Minibinder variants against a PaaI family thioesterase

A phenylalanine, with two more close by in sequence, marked the site on this target, a PaaI family thioesterase from Negativicutes. The binder was a 65-residue minibinder with two helices. All structures here were computed, and each verdict on binding was calculated from those models rather than measured.

Target sequence: MKEQEQTQSKPGFPPSNLPRDPETGYFLDIPARIREIYKHNCFMSDFFHINIDEIYCGGAQVSLHIEHNKHANHRNVTHGGVLTALADSVLGVTGASVGEAVVTASFAMDFISNVSMDGTVRMISNIKHHGRSTMVIVGEMYDDKNRLLATMMASMVNVDKIEGIPRSW

Starting binder sequence: MKPFKEMTDAERRQAVIGILRAMIALDEGWLDRVANDDSARGRLIREAARNAMRRLRRVLREVES

Here is the predicted structure of the unmutated complex.
């Protein structure tokens, strides 16, 4: 039997030794598989000290720790890179939580107030709509006093299924 | 957190460049896969991939300068 060949990863998704249900082919620990994919394909999260706090079906919670010795000696350009990687990573993890590889069709983030980047921020994401071809993901950013700092809305296009992760779990 | 703390500024910049290039390459792959797909789905994927690549290339250019 060639089950190992049928579990091969798609582009952007590394192969895995994590256990799977032999009857369904789904990973037994879906959050663990998503963390495995995210770490391998999206190294910027490790480099920007983004923590994936929780992964659940249709959502995620992440936190960003701003360290005092982090320096953008290229003015705002490194900050733009961090924000872009954060957004794509959060959106990617959320899509993966329901088995979808996604590309961002549109994206907006509205900041409610200027925030010092010297502190801890927390983001919660949730799927608002999971269609056949599209997905709407919303997000909210909070400070360490639970003040709302920003909202995000993104329209995604579902481009592929992620092997071993079901639509619901 | 430990790897970022242990990197020089040059190593961090190089890591950001590499990741941005990998993200762009992924979106280029989707453009190629649906290049001749005239369905609504194919057009939707191409539009999304082009928008994503434009955003990523702008950031990459700024990091490289």
């Amino acid at each position: 039997m060639k089950e190992q060949e049928q579990t091969q990863s798609k582009p952007g998704f590394p192969p895995s030794n994590l256990p799977r249900d032999p009857e369904t082919g789904y990973f037994l620990d879906i959050p663990a598989r998503i963390r495995e994919i995210y770490k391998h394909n999206c190294f910027m999260s490790d480099f920007f000290h983004i923590n994936i706090d929780e992964i659940y079906c249709g959502g995620a919670q992440v936190s960003l720790h701003i360290e005092h010795n982090k320096h953008a000696n290229h003015r705002n350009v490194t900050h733009g890179g961090v924000l872009t990687a954060l957004a794509d990573s959060v959106l990617g993890v959320t899509g993966a939580s329901v088995g979808e590889a996604v590309v961002t069709a549109s994206f907006a983030m509205d900041f409610i107030s200027n925030v010092s980047m010297d502190g801890t921020v927390r983001m919660i994401s949730n799927i608002k709509h999971h269609g056949r071809s599209t997905m709407v993901i919303v997000g909210e950013m909070y400070d360490d006093k639970n003040r709302l700092l920003a909202t995000m809305m993104a329209s995604m296009v579902n481009v592929d299924k992620i092997e071993g992760i079901p639509r619901s779990w | 957190m430990k790897p970022f703390k242990e990197m020089t500024d040059a190593e961090r910049r190089q890591a950001v460049i590499g990741i941005l290039r990998a993200m762009i390459a992924l979106d280029e792959g989707w453009l190629d896969r649906v290049a001749n797909d005239d369905s609504a789905r194919g057009r939707l994927i191409r539009e999304a991939a082009r928008n994503a690549m434009r955003r990523l290339r702008r950031v990459l250019r700024e990091v490289e300068s």

The starting design could not be placed reliably on the target. Each candidate added one binder mutation to the best design so far and was compared with that design.

The first candidate, R13L, was classed as reducing predicted affinity. It replaced a charged arginine in the binder's first helix with a hydrophobic leucine. Neither version had a reliable placement, so no contact could explain the loss.

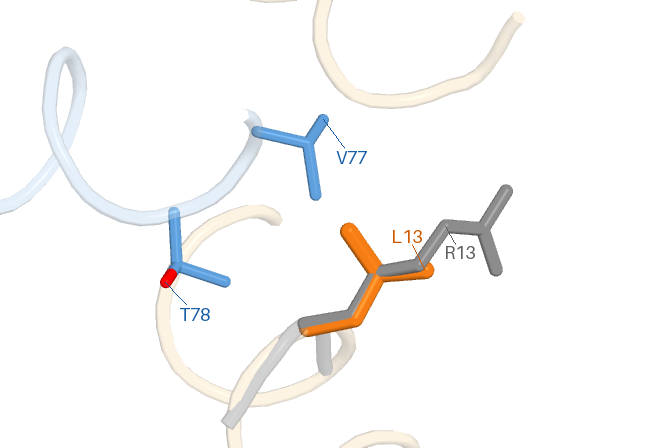
R13L near target V77 and T78, with the earlier binder laid onto the new pose, the old side chain in gray, the new one in orange and target residues in blue. Throughout, dashed lines are the polar contacts of just the one model drawn; the discussion ignores those that don't recur across predictions.

Judged against the starting design, V63E made essentially no change to predicted binding. Trading valine for an acidic side chain near the end of the second helix left the binder's position as uncertain as before, and the mutation was not kept.

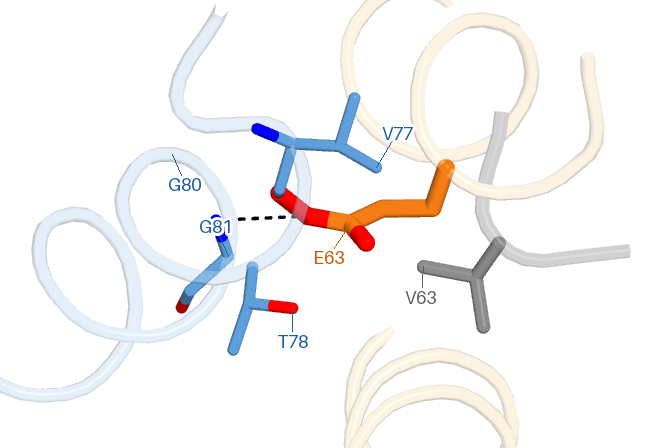
V63E with target V77, T78, G80 and G81.

In a word, the prediction for A48L was worse. Leucine added bulk partway along the second helix. The position may have needed a small side chain, though there were no dependable contacts to confirm this.

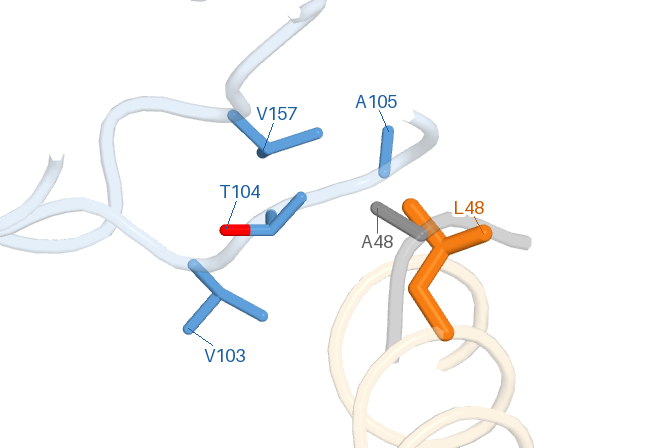
A48L with target V103, T104, A105 and V157.

W30R left the design a weaker predicted binder. The first helix lost a large aromatic ring and gained a positive charge. A useful nonpolar surface may have gone with the ring, but neither model settled on a binding mode.

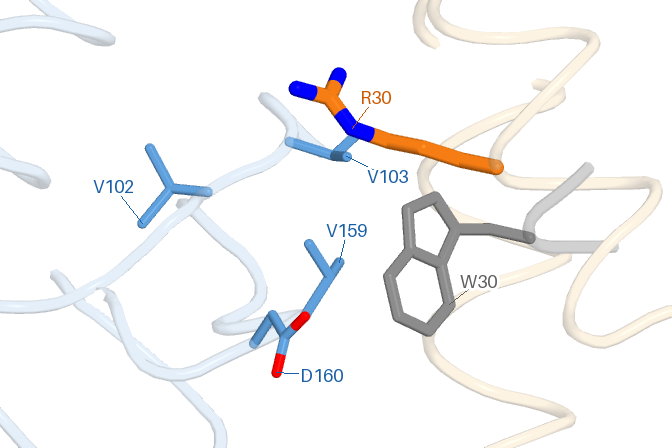
W30R with target V102, V103, V159 and D160.

For predicted binding, R55D was detrimental. It reversed a charge on the second helix and shortened the side chain. With the placement still unresolved, the two effects could not be told apart.

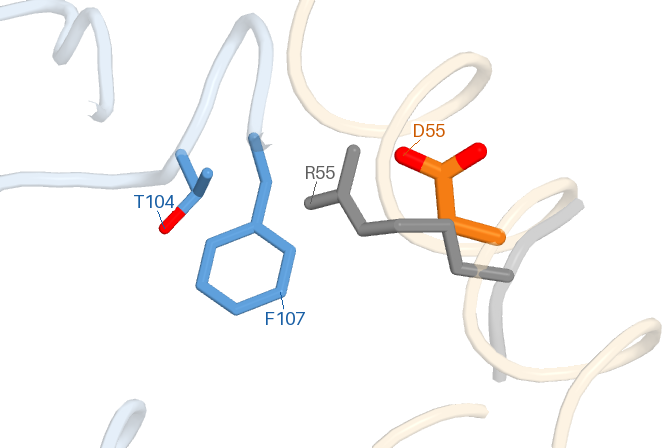
R55D with target T104 and F107.

A48H fell among the mutations predicted to reduce affinity. It gave no trustworthy contacts, but polar histidine had now fared poorly at the same position as nonpolar leucine, which suggested that size was the problem.

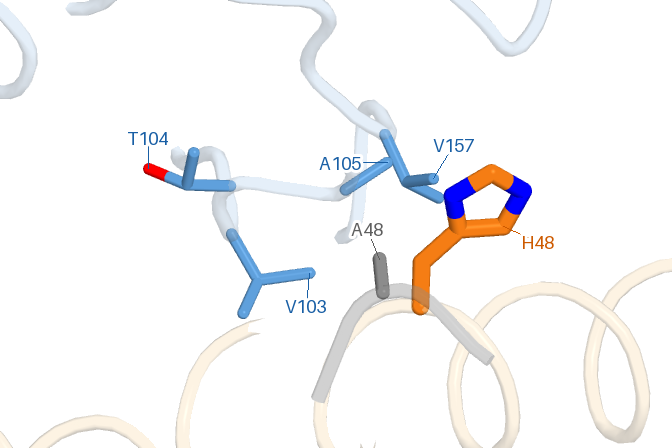
A48H with target V103, T104, A105 and V157.

Compared with the starting design, A49G diminished predicted binding. Glycine removed a methyl group from the second helix and, being more flexible, may have destabilized it. The models were too uncertain to show an effect at the interface.

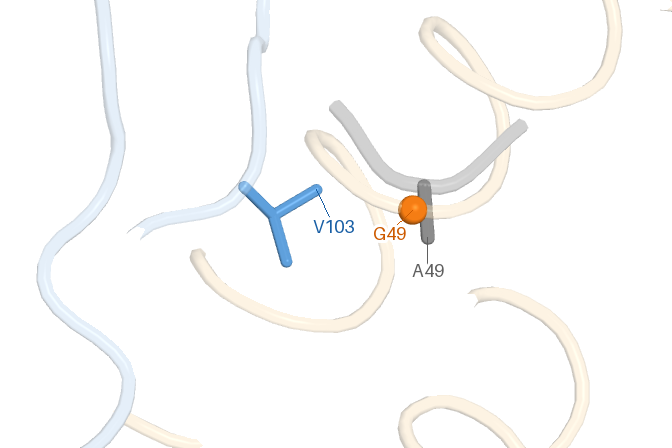
A49G with target V103.

The computed effect of M1L was best summed up as neutral. Leucine and methionine offered similar hydrophobic bulk in the binder's opening loop, and neither gave a well-defined complex. Methionine stayed.

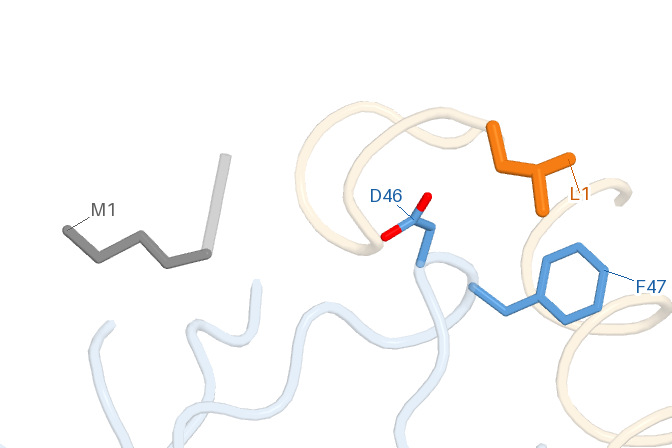
M1L near target D46 and F47, with the earlier binder laid onto the new pose.

E62P made for a weaker binder in the prediction. Proline, lacking a backbone amide hydrogen, may have disrupted the last turns of the second helix. No reliable contacts were available on either side of the change.

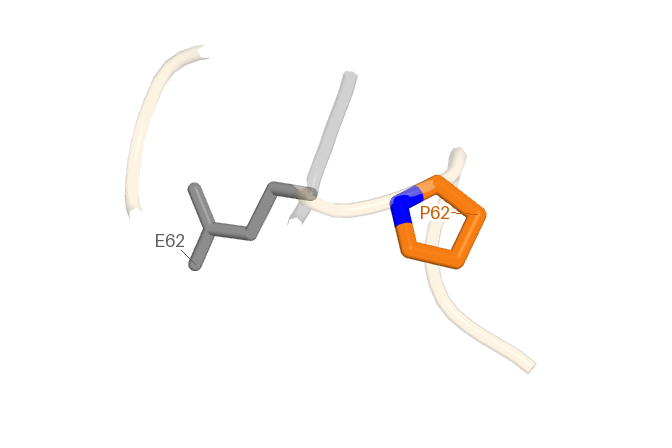
E62P, with the earlier binder laid onto the new pose and no target residue near enough to draw.

L44Y was detrimental to modelled binding. It put a larger ring with a polar hydroxyl in place of a leucine early in the second helix. The binder remained poorly placed, leaving the cause open.

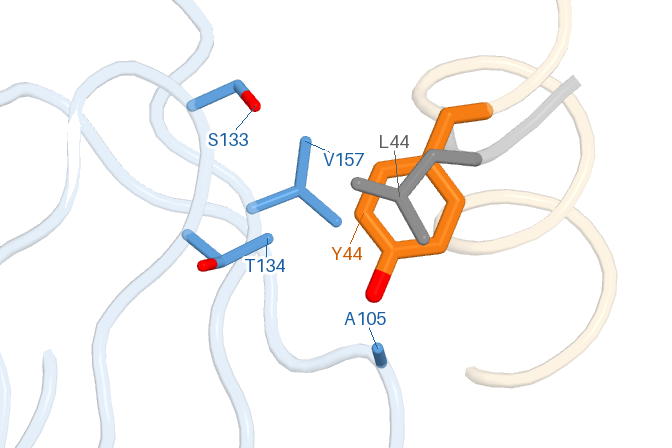
L44Y with target A105, S133, T134 and V157.

The candidate L44W was classed as lowering predicted affinity. It too lacked a dependable placement. Taken with the tyrosine result, it suggested that this position suited a modest aliphatic side chain better than a broad, rigid ring.

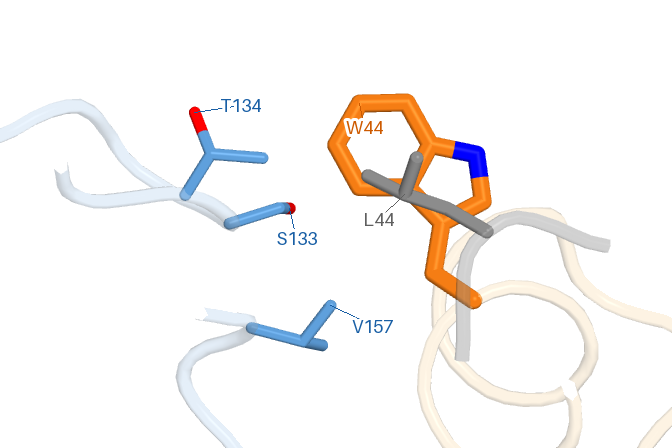
L44W with target S133, T134 and V157.

Against the starting design, E62A improved predicted binding and became the best design so far. With glutamate the binder had no reliable placement; with alanine it had one, in which the new residue just grazed target V77. So slight a contact hardly explained the gain. Alanine may have removed an unhelpful charge while preserving the second helix, whereas proline had removed the same charge at a likely cost to the helix.

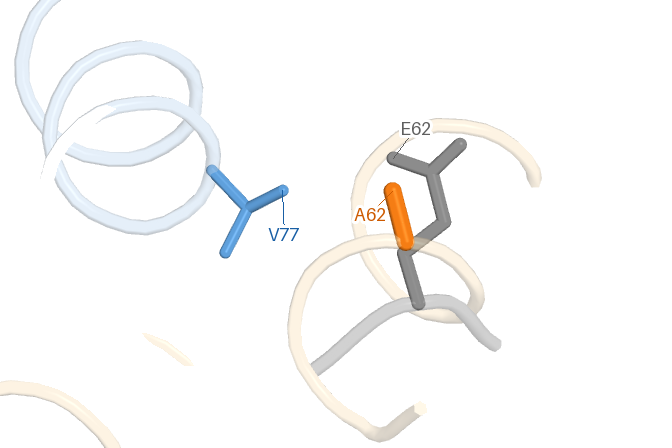
E62A with target V77.

Put briefly, the prediction for I19A was far better, and it was carried forward with E62A. Isoleucine in the first helix had rested against target F43, F47 and F48, while alanine in this model rested against F47 alone. Elsewhere, binder F4 gained packing against target L64, binder W30 met target P11, and binder R41 formed a hydrogen bond to the backbone of target N158. Binder P3 lost its contact with target H49. The branched isoleucine had probably propped the helix away from the phenylalanines, and the smaller side chain let the whole binder settle more favorably.

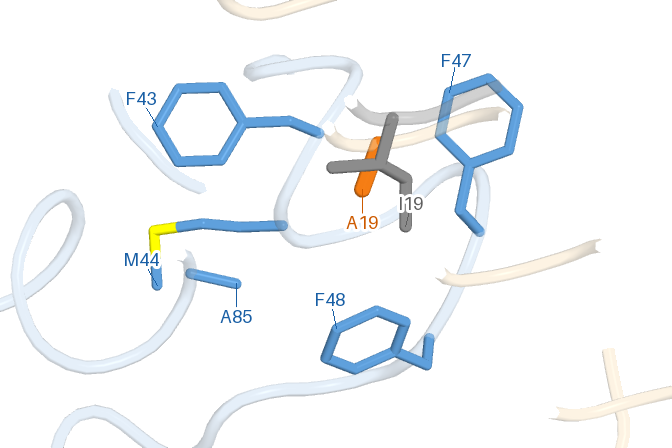
I19A with target F43, M44, F47, F48 and A85.

A49F left a binder predicted to be weaker. Alanine had only brushed target V103, whereas phenylalanine packed against both V103 and V159. Binder W30, however, lost its packing against target V103 and met target F13. The new ring seemed to compete with the tryptophan for the same hydrophobic patch, so its extra contacts came at a neighbor's expense.

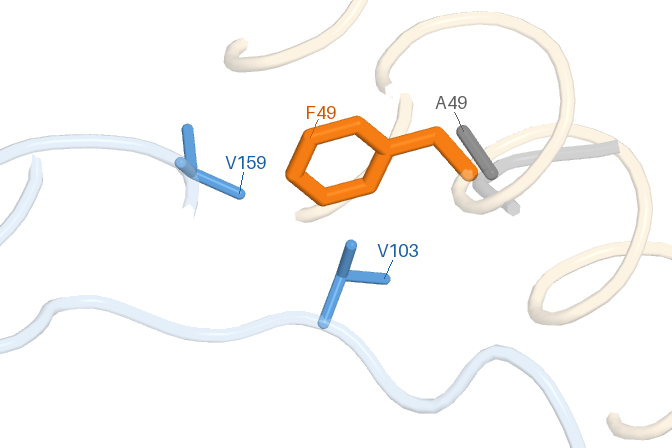
A49F with target V103 and V159.

For predicted binding, L26Y was beneficial, and it joined E62A and I19A in the best design so far. Leucine in the first helix had made only glancing contact with target Q8. Tyrosine formed a hydrogen bond to the backbone of target V102, although the bond from binder R41 to the backbone of target N158 was lost. The likely advantage was a hydroxyl held out on a rigid ring, able to reach a polar group on the target's strand that leucine had no means of satisfying.

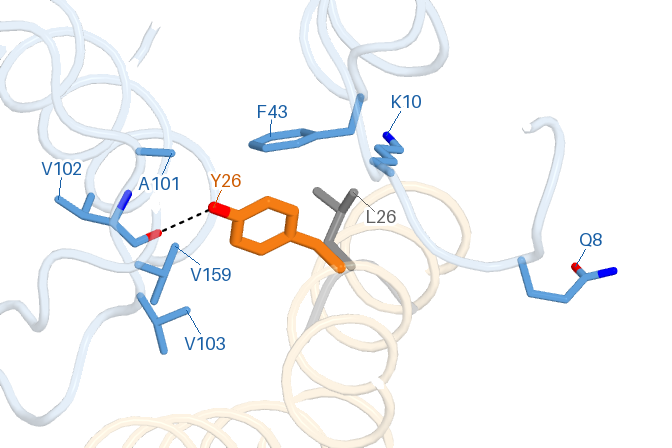
L26Y with target Q8, K10, F43, A101, V102, V103 and V159.

A49G, tried on this updated design, was again classed as reducing predicted affinity. Glycine, like alanine, only skimmed target V103. Binder N51 gained a hydrogen bond to the backbone of target A105, and binder R55 gained a salt bridge with target D88, so the contacts did not explain the loss. Alanine may have been the useful compromise here, steadier in a helix than glycine and less intrusive than phenylalanine.

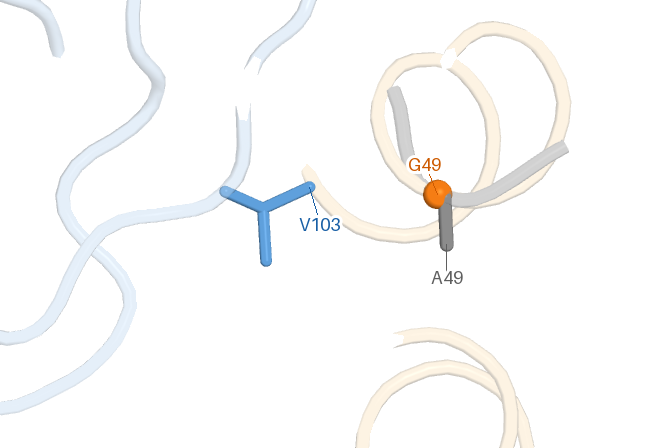
A49G beside target V103.

Judged against the best design so far, A48E greatly diminished predicted binding. Alanine had nestled against target A105 and V157, and with glutamate the binder could no longer be placed reliably at all. Leucine, histidine and glutamate had all lost to alanine, which pointed to a tight fit between the helix and the target's strands. Pressing a charge against that nonpolar surface probably added to the penalty.

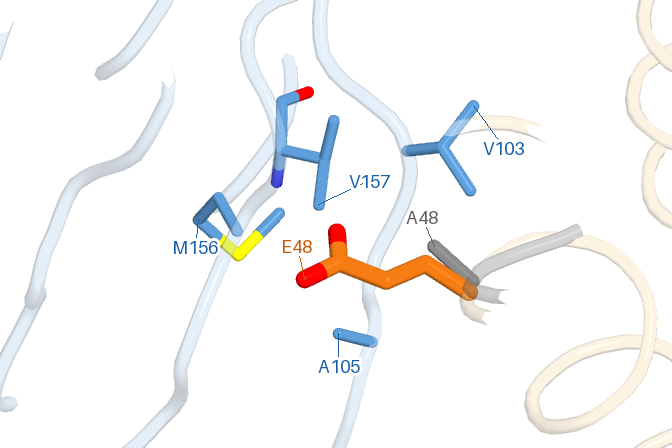
A48E laid onto the earlier design's pose, with target V103, A105, M156 and V157.

In a word, V63I was neutral for predicted binding. Valine had scarcely reached target V77, while the longer isoleucine packed against V77 and T78, and binder R13 also came to rest on target T78. The added contact near the end of the helix brought no clear benefit, and valine was retained.

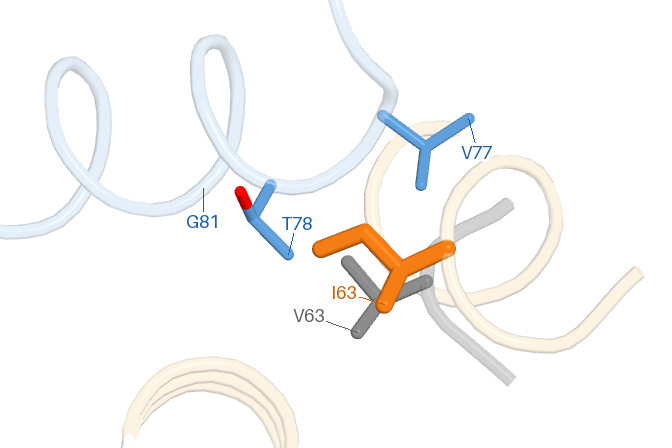
V63I with target V77, T78 and G81.

R12N left the design a weaker binder by prediction. Arginine in the first helix had lightly touched target I66, E67 and T78, and the shorter asparagine kept only the touch on T78. Binder M1 also lost packing against target S45 and F47, as did binder F4 against target V82. Arginine may have helped to position the opening loop, perhaps aided by attraction to the acidic target E67.

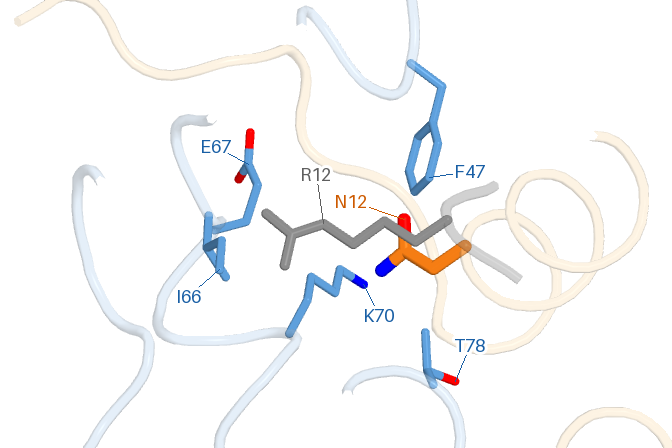
R12N with target F47, I66, E67, K70 and T78.

The best design overall carried I19A, L26Y and E62A. It ranked far above the start in predicted binding, and its interface was modelled with confidence.

Final binder sequence: MKPFKEMTDAERRQAVIGALRAMIAYDEGWLDRVANDDSARGRLIREAARNAMRRLRRVLRAVES

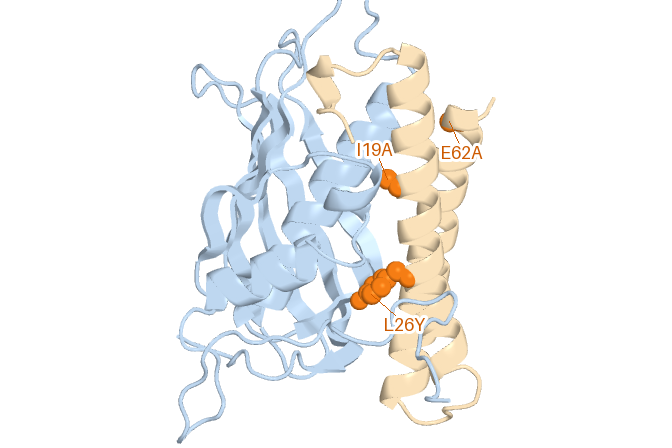
The whole final complex, with the target in pale blue, the binder in pale orange and the side chains changed by I19A, L26Y and E62A as orange spheres.

The predictions favored a close, largely hydrophobic fit over the target's phenylalanines. In the final model, binder A19 lay against target F43, F47 and F48, and a small side chain there gave the largest gain. Binder A15, V16, L20 and M23 extended that surface across the rings and the target helix bearing G81, T84 and A85. In the opening loop, binder M1 covered target S45 through H49, and binder F4 met target F48, L64, I66 and V82. Of these supporting positions only M1 was varied, so their roles rested mainly on the modelled structure.

Along the target's strands, the predictions favored alanine at binder positions 48 and 49, leucine at 44 against target V157, and tryptophan at 30 against target V103, V159 and D160. Long polar side chains supplied hydrogen bonds to the target's backbone, from binder Y26 to V102, binder R41 to V159 and binder R55 to T104. Elsewhere on the binder, alanine was preferred at 62 and arginine at 12 and 13.

The changes to avoid, on these predictions, were added bulk at binder positions 19, 48 and 49, glutamate at 48 in particular, large aromatic rings at 44, arginine at 30, aspartate at 55, and helix-weakening residues such as glycine at 49 or proline at 62. Extra contacts alone did not ensure better predicted binding. The models favored small side chains where the helices lay close to the target and longer ones where its backbone offered a hydrogen bond.